Nanobody variants against a HigA-family antidote protein from Roseococcus

The target was a HigA-family addiction module antidote protein from Roseococcus, possibly a single domain of it. The site lay across several helices and their neighboring loops, and the binder was a 118-residue nanobody. All structures and binding outcomes here were computed, and none was measured.

Target sequence: MEPFLPRRPLRTPGEVLAHLFMAPLGLSGKRLAAELGVPRSRVTDILHGARGITARTAILLGQRFGNSPEFWLRLQMYHDLAVARRAMTPPPMPRPAPRPEIRLAAPPAG

Starting nanobody: QVQLQESGGGLVQAGGSLRLSCAASGYDISDAFMGWYRQAPGKEREFVAAISDDDFENYADSVKGRFTISRDNAKNTVYLQMNSLKPEDTAVYYCAALDLKEDFSLYWGQGTQVTVSS

Structure prediction before any mutation:
């Protein structure tokens, strides 16, 4: 029987942006903000999870990365639901086999 | 334990087709954003296609009209149908699962090689 475990921080849409889109391109938050034509603080806040992705930002991200704005808005929608659900329920009781930690690095070379 | 197993890669001539499969175990893909990424030799990994838990599809501009992502929740499997293949599509293709319901955990497959000869 494991002791009661503290909750892990939720992953954010900004972490998806940083690790799956920016890091493979060597793209900094400063450079991304310049390329999108937005203040650096908007990108920084998104990357740190302090700001959500709005429809306007989703359009700009889609243009920059070649995917749809709806991709970004769905990530934001799912994150907002996860945050709300977590706030509406108590922390889970200890479990025998917790999920493995997520790895944010690129997949192993094949 | 969550595992993603890709299959269906191989050697094909330009203009040909391949279908990749990604079978998941230890995780219900109906709760996930499922995606395909690729990495060519000497290049950075890039997004190819994604499908949401309600089957909303997203594609990189470079593959739109040629590639189709789909899923079969009963088989817990995601597919990438690749038509009109070009030498530029040569890469290792990776399946990814991003949990949308609990904690945004990210899982990767081992990759499958696709080689398109001219």
């Amino acid at each position: 029987m494991e002791p009661f475990l503290p909750r892990r921080p939720l992953r954010t849409p900004g972490e998806v942006l940083a690790h799956l889109f920016m890091a493979p391109l060597g793209l900094s938050g400063k450079r991304l903000a310049a390329e999108l034509g937005v203040p650096r603080s908007r990108v920084t806040d998104i990357l740190h999870g302090a700001r959500g992705i709005t429809a306007r930002t989703a359009i700009l991200l889609g243009q920059r990365f070649g995917n749809s704005p709806e991709f970004w808005l769905r990530l934001q929608m799912y994150h907002d639901l996860a945050v709300a659900r977590r706030a509406m329920t108590p922390p889970p009781m200890p479990r025998p086999a917790p999920r493995p930690e997520i790895r944010l690095a690129a997949p192993p070379a094949g | 334990q969550v595992q993603l197993q890709e299959s269906g890669g191989g050697l094909v001539q330009a203009g040909g087709s391949l279908r990749l499969s990604c079978a998941a175990s230890g995780y219900d893909i109906s709760d996930a954003f499922m995606g395909w990424y690729r990495q060519a030799p000497g290049k950075e990994r890039e997004f190819v296609a994604a499908i949401s838990d309600d089957d909303f599809e997203n594609y990189a501009d470079s593959v739109k009209g040629r590639f189709t992502i789909s899923r079969d929740n009963a088989k817990n499997t995601v597919y990438l149908q690749m038509n009109s293949l070009k030498p530029e599509d040569t890469a290792v293709y990776y399946c990814a699962a991003l949990d949308l319901k609990e904690d945004f955990s990210l899982y990767w497959g081992q990759g499958t090689q696709v080689t398109v000869s001219s």

Numbering runs sequentially along each chain, not by an antibody scheme. In the starting model, the nanobody's CDR1 and CDR2 faced target E70, F71, R74 and Y78. CDR3 reached target R11, T12, V16, L20, Y78 and H79, while the framework met target L20, F21, P24, G66 and N67. Every mutation was in the nanobody, and each variant was compared with the baseline, the best design up to that point.

1. With D to F at position 54, F to L at 56, D to E at 99 and L to Y at 106, predicted binding was weaker. In the baseline, D54 formed a salt bridge with target R74, F56 lay against target E70 and R74, and L106 met target L20; D99 had no consistent partner. The variant could not be placed reliably, and no single mutation could be blamed.

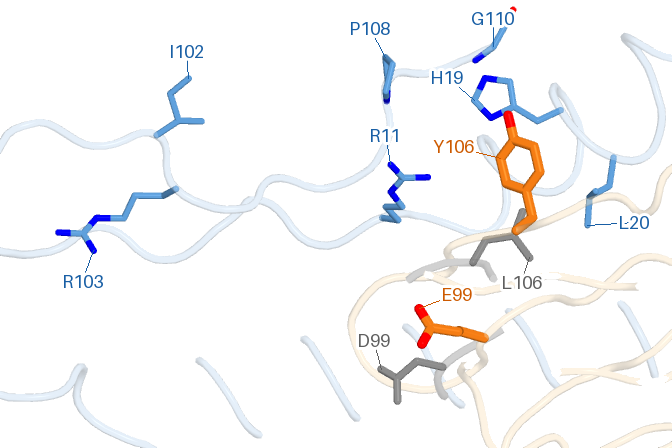
L to Y at position 106 and D to E at 99 near target R11, H19 and L20, with old side chains gray, new ones orange and target residues blue. These views use one predicted model apiece and draw its polar contacts as dashes; a bond that most other predictions lack is treated as absent in the text.

2. Y to E at position 59 left predicted affinity about the same. This CDR2 tyrosine had only grazed target G66 and N67, so there may have been little to lose. The variant's placement was uncertain, however, which made it weak evidence of tolerance.

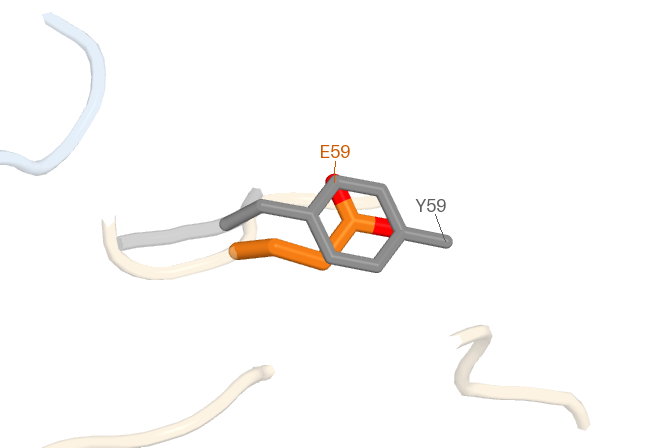
Y to E at position 59, with no target residue close enough to be drawn.

3. S to Y at position 52 ranked about level with the baseline. The CDR2 serine had scarcely reached target R74, whereas the tyrosine lay against target F71, R74 and Y78 and hydrogen-bonded to the backbone of F71 and L75. The pose shifted, with binder D103 gaining a backbone hydrogen bond to target R11 and binder F104 losing target T12. The added contacts brought no net predicted gain.

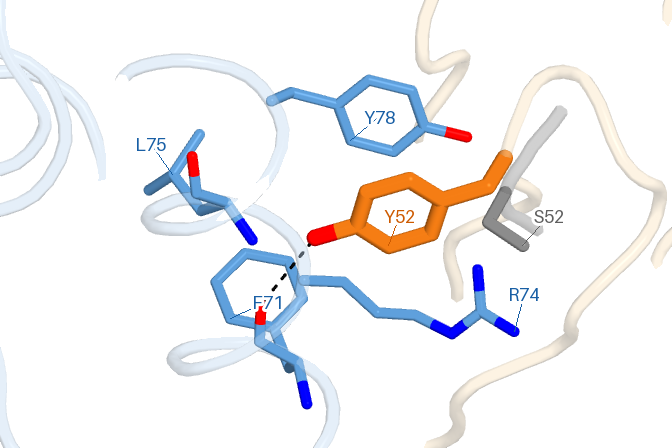
S to Y at position 52, with target F71, R74, L75 and Y78.

4. Combining D to P at position 53, E to G at 102, F to W at 104 and S to N at 105 was computed to be roughly neutral. Proline stayed against target Y78 but lost the aspartate's hydrogen bond to it. Tryptophan kept the phenylalanine's partners, target R11, T12 and H79, and added P13, L75 and Y78. G102 and N105 only brushed the target, so any gains and losses elsewhere may have canceled.

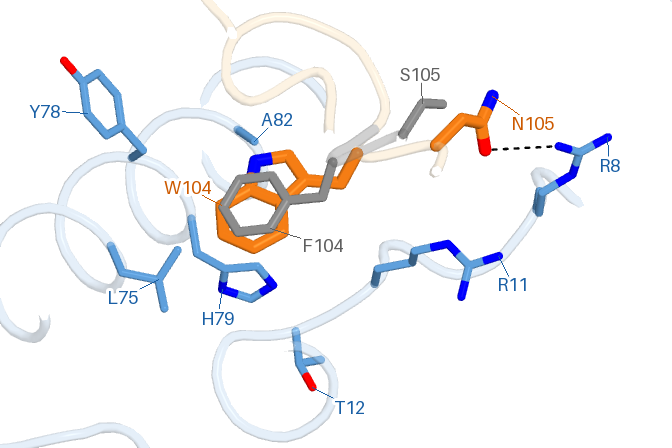
F to W at position 104 and S to N at 105, with target R8, R11, T12, L75, Y78 and H79.

5. F to E at position 104 was predicted to weaken binding, and no dependable pose emerged. The CDR3 ring had rested against target R11, T12 and H79. A carboxylate probably could not replace that broad nonpolar surface, even with an arginine nearby.

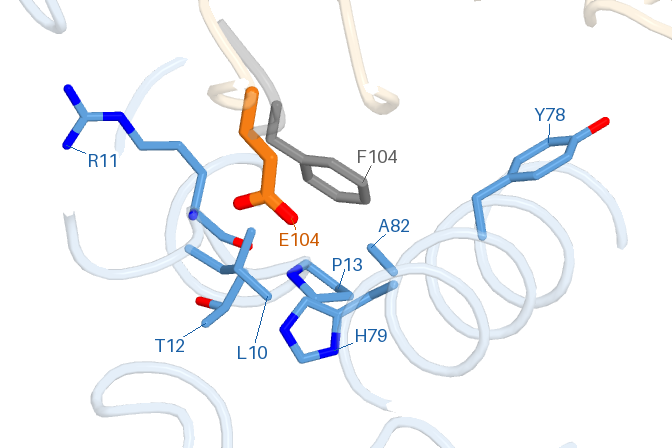
F to E at position 104, laid onto the baseline pose, with target R11, T12, P13, Y78 and H79.

6. D to S at position 54 lowered predicted affinity and left the binding mode unresolved. Serine is short and uncharged, so the likely cost was the salt bridge between this CDR2 position and target R74.

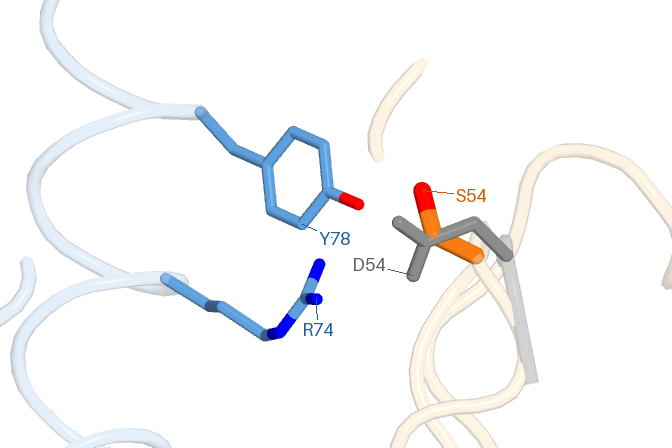
D to S at position 54, laid onto the baseline pose, with target R74 and Y78.

7. D to Q at position 54 ranked lower as well, again without a trustworthy pose. Glutamine offers more reach than serine and can hydrogen-bond, but it too is neutral. Together, the two variants suggested that target R74 favored a negatively charged partner.

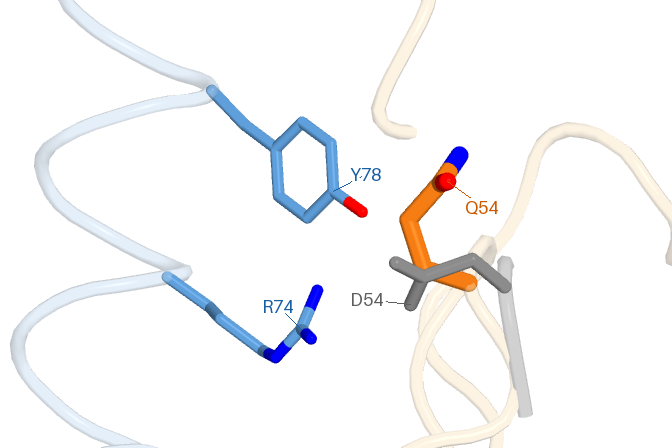
D to Q at position 54, laid onto the baseline pose, with target R74 and Y78.

8. Y to F at position 27, S to T at 52, F to K at 56 and L to A at 106 were together computed to be unfavorable. Binder Y27 and S52 had made little or no contact. Lysine replaced the ring beside target E70 and R74, and alanine shortened the side chain facing target L20. Either could have cost packing, but the variant had no reliable pose to show it.

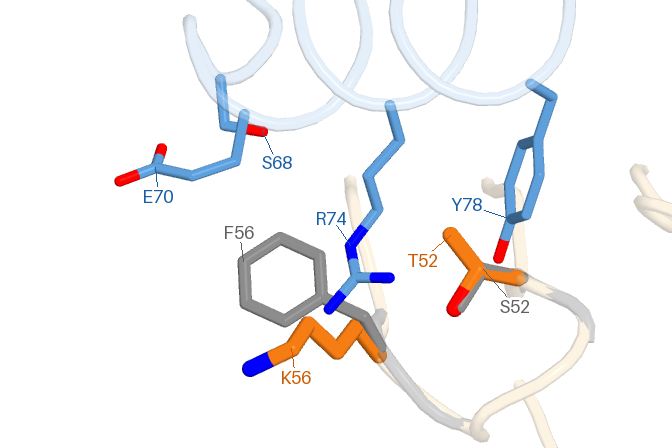
F to K at position 56 and S to T at 52, laid onto the baseline pose, with target S68, E70, R74 and Y78.

9. N to D at position 58 was predicted to strengthen binding. The CDR2 asparagine had hydrogen-bonded to target S68 and touched F71. Aspartate gave up F71, settled against target N67 and S68, and bonded to both the side chain and backbone of S68, plausibly because a carboxylate accepts hydrogen bonds so well. In CDR3, the backbones of E102 and D103 gained hydrogen bonds to target R86 and R11, respectively. This variant became the baseline, carrying D58 forward.

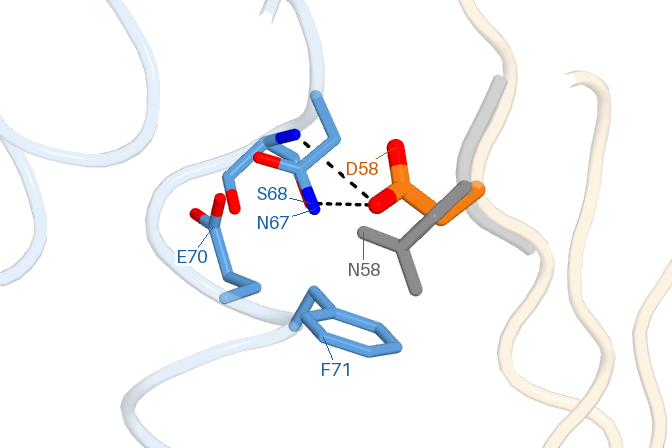
N to D at position 58, with target N67, S68, E70 and F71.

10. With F to W at position 104 alone, predicted binding was weaker. In the new baseline, phenylalanine already contacted target R11, T12, P13, Y78 and H79. Tryptophan kept these and added L75, while binder F33 gained target Y78 and binder D58 gained target F71. The contacts did not explain the decline.

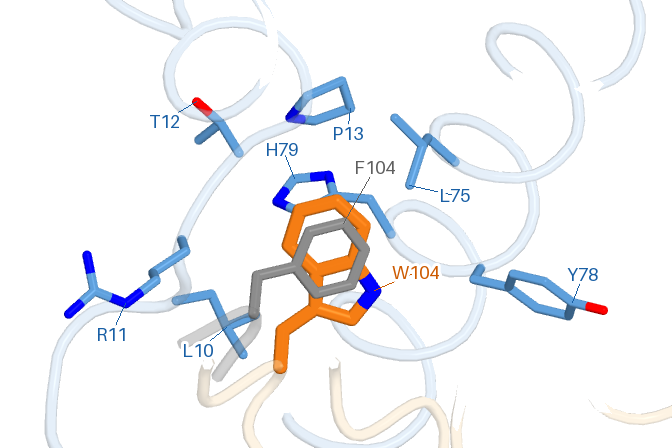
F to W at position 104, with target R11, T12, P13, L75, Y78 and H79.

11. D to F at position 53, D to V at 54, F to T at 56 and Y to L at 59 ranked far lower, with no credible pose. These CDR2 mutations removed the hydrogen-bonding partner of target Y78, the charge paired with target R74 and the ring beside target E70 and R74. Their combined loss probably mattered, though the individual shares were unknown.

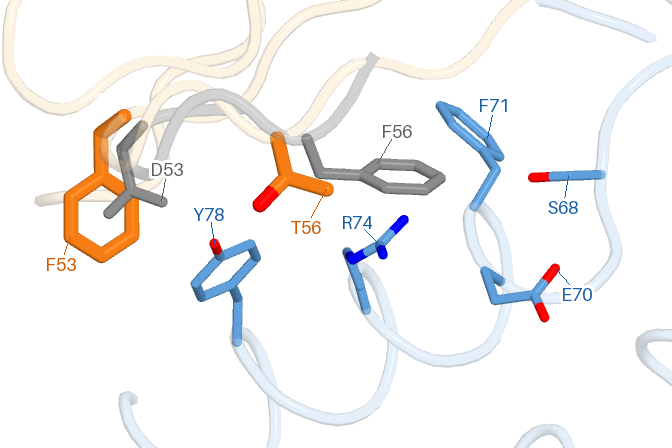
F to T at position 56 and D to F at 53, with target S68, E70, F71, R74 and Y78.

12. A to D at position 32 was predicted to weaken binding greatly, and the variant could not be positioned with confidence. The alanine had no regular target partner, so contacts offered no explanation. A larger, charged side chain may have disturbed CDR1 next to binder F33, which faced target F71.

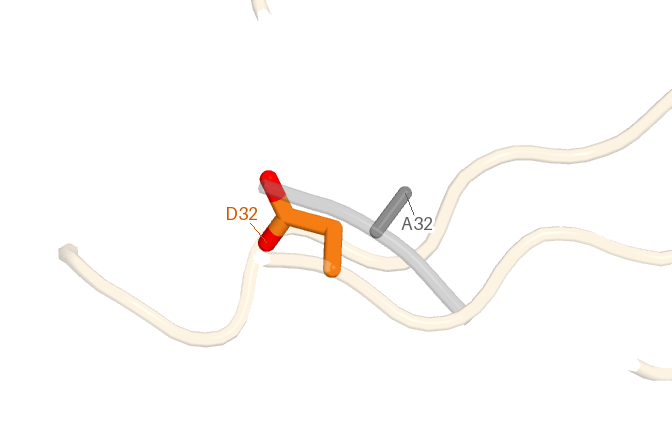
A to D at position 32, with no target residue near enough to be shown.

13. For F to L at position 56, predicted affinity was lower. Leucine kept contact with target R74 but lost E70. The pose moved, and the backbone of binder E102 lost its hydrogen bond to target R86. A flat ring seemed to cover these long target side chains better than a smaller, branched group.

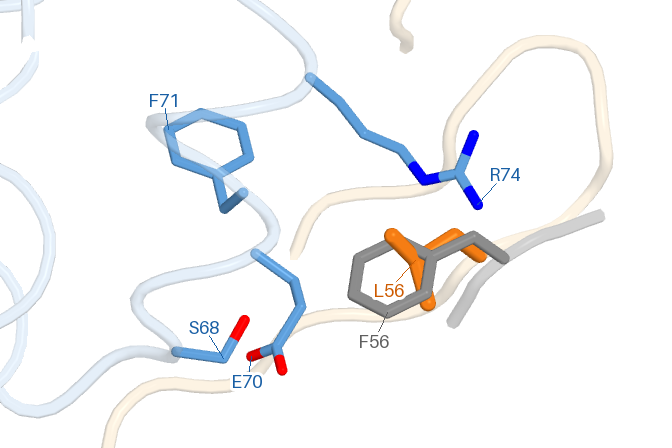
F to L at position 56, with target S68, E70, F71 and R74.

14. Y to R at position 107 made little difference to predicted binding. The tyrosine had only skimmed target R8, and arginine placed a like charge near it. Any repulsion was apparently small, perhaps because flexible side chains at an interface edge can move apart.

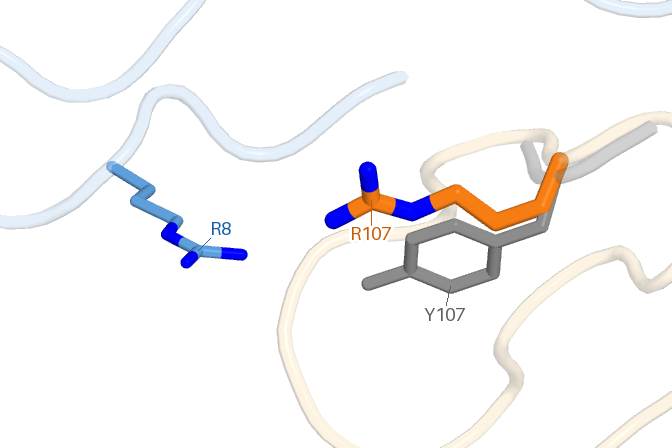
Y to R at position 107, with the old binder laid onto the new pose beside target R8.

15. F to Q at position 104 was computed to be unfavorable. Glutamine lost the ring's contacts with target R11, T12, P13, Y78 and H79 and merely grazed L10. The pose shifted, and binder E102 and D103 lost their backbone bonds to target R86 and R11. As with glutamate, a polar side chain seemed unable to anchor CDR3 here.

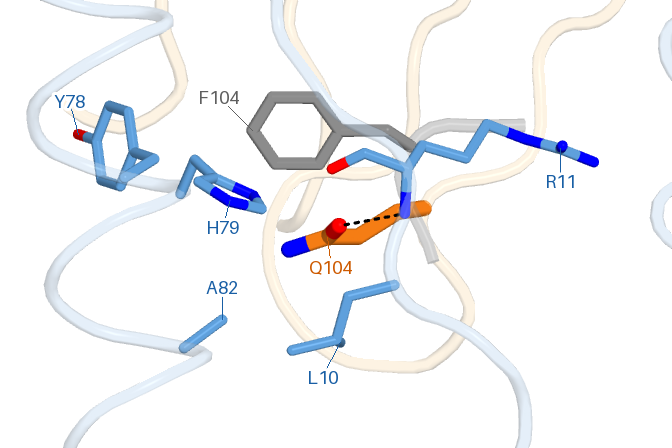
F to Q at position 104, with the old binder laid onto the new pose beside target L10, R11, Y78, H79 and A82.

16. With D to R at position 103, predicted binding was much weaker and the pose was undetermined. The aspartate had formed a salt bridge with target R8 and a backbone-to-backbone hydrogen bond with target R11. Reversing the charge probably turned attraction into repulsion beside this arginine-rich loop.

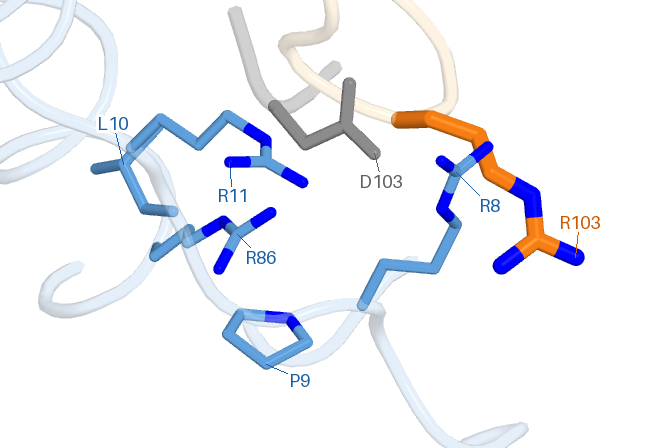
D to R at position 103, laid onto the baseline pose, with target R8, L10, R11 and R86.

17. F to W at position 56, E to L at 102, S to N at 105 and L to Y at 106 together made predicted binding much stronger. W56 kept target E70 and R74 and extended to S68 and F71. L102 traded the backbone bond to target R86 for nonpolar contact with L10 and A82. N105 hydrogen-bonded to target R11, where serine had bonded to R8. Y106 kept target L20 and added packing and a hydrogen bond with H19. Elsewhere, binder E44 gained a salt bridge with target R64 and binder F104 reached target V16 and L75, while binder Y37 lost target L20 and binder D103 lost its backbone-to-backbone pairing with target R11. Broader packing plausibly drove the gain, but none of the mutations was tested alone. All four were carried into the new baseline.

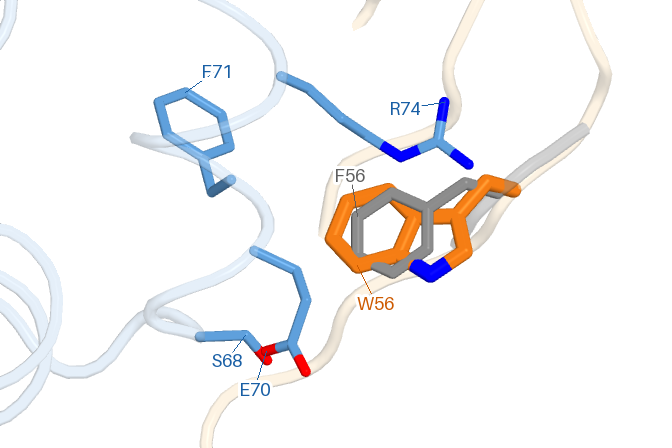
F to W at position 56, with target S68, E70, F71 and R74.

18. F to I at position 33, D to F at 53, N to E at 105 and Y to A at 106 lowered predicted affinity. F33 had spanned target F71, R74, L75 and Y78, whereas isoleucine only brushed F71 and L75. F53 and A106 still touched target Y78 and L20, respectively, but the hydrogen bonds from positions 53, 105 and 106 to target Y78, R11 and H19 disappeared. In the shifted pose, binder W56 and F104 also lost contacts. New ones, from binder L98 to target L20 and binder W108 to target P24, apparently did not compensate.

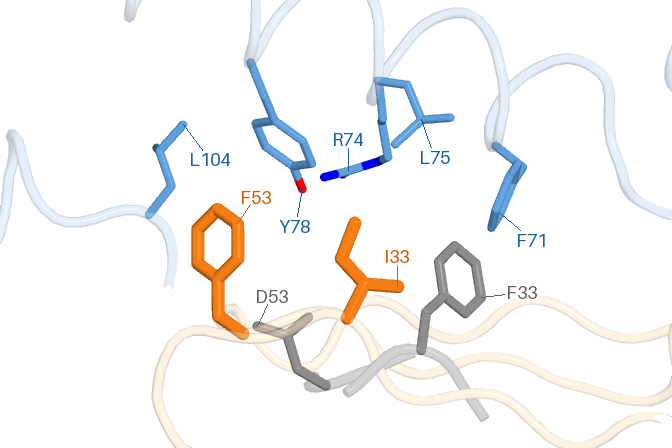
F to I at position 33 and D to F at 53, with target F71, R74, L75 and Y78.

19. D to T at position 28, D to G at 55, D to G at 103 and F to W at 104 ranked lower. Positions 28 and 55 had no lasting contacts before or after. G103 kept a backbone hydrogen bond to target R11, and W104 had the same partners as phenylalanine, although binder W56 lost target S68. These small differences explained little. The result agreed with tryptophan's showing in variant 10, but added flexibility or lost negative charge could also have contributed.

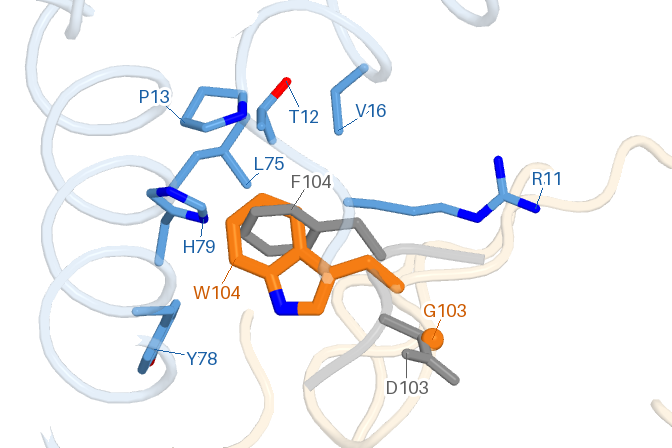
F to W at position 104 and D to G at 103, with target R11, T12, P13, V16, L75, Y78 and H79.

Variant 17 was the best design overall, with a confidently modeled interface and far stronger predicted binding than the start. It carried D58 from variant 9 along with W56, L102, N105 and Y106.

Final nanobody: QVQLQESGGGLVQAGGSLRLSCAASGYDISDAFMGWYRQAPGKEREFVAAISDDDWEDYADSVKGRFTISRDNAKNTVYLQMNSLKPEDTAVYYCAALDLKLDFNYYWGQGTQVTVSS

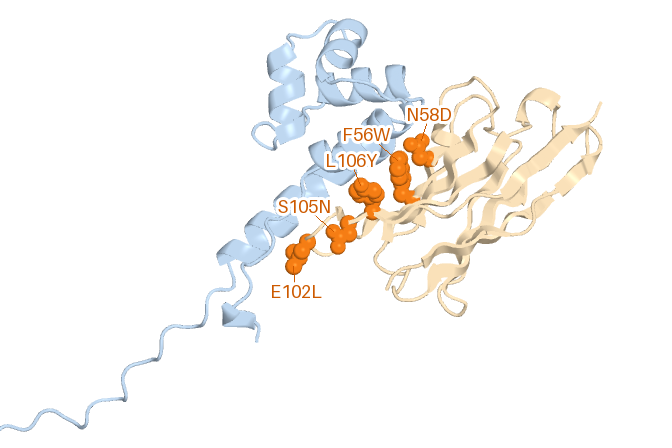
The whole final complex, with the target pale blue, the binder pale orange and the side chains that differ from the start as orange spheres.

Against this target, the predictions favored aromatic packing flanked by well-placed acidic groups. Single mutations gave the clearest support to binder D54 opposite target R74, D58 at target S68, an aromatic ring at 56 over target E70 and R74, and F104 among target R11, P13, L75, Y78 and H79. W56, nonpolar L102 at target L10 and A82, hydrogen-bonding N105 at target R11 and Y106 at target H19 and L20 were favored as a set. Binder F33 against target F71 and D53 at target Y78 also appeared worth keeping, though they were changed only in combinations. The predictions argued against neutralizing position 54, shrinking 56, putting a polar residue or tryptophan at 104, and placing arginine at 103 or aspartate at 32. Added contacts alone, as with tyrosine at 52 or tryptophan at 104, were no guarantee of stronger predicted binding.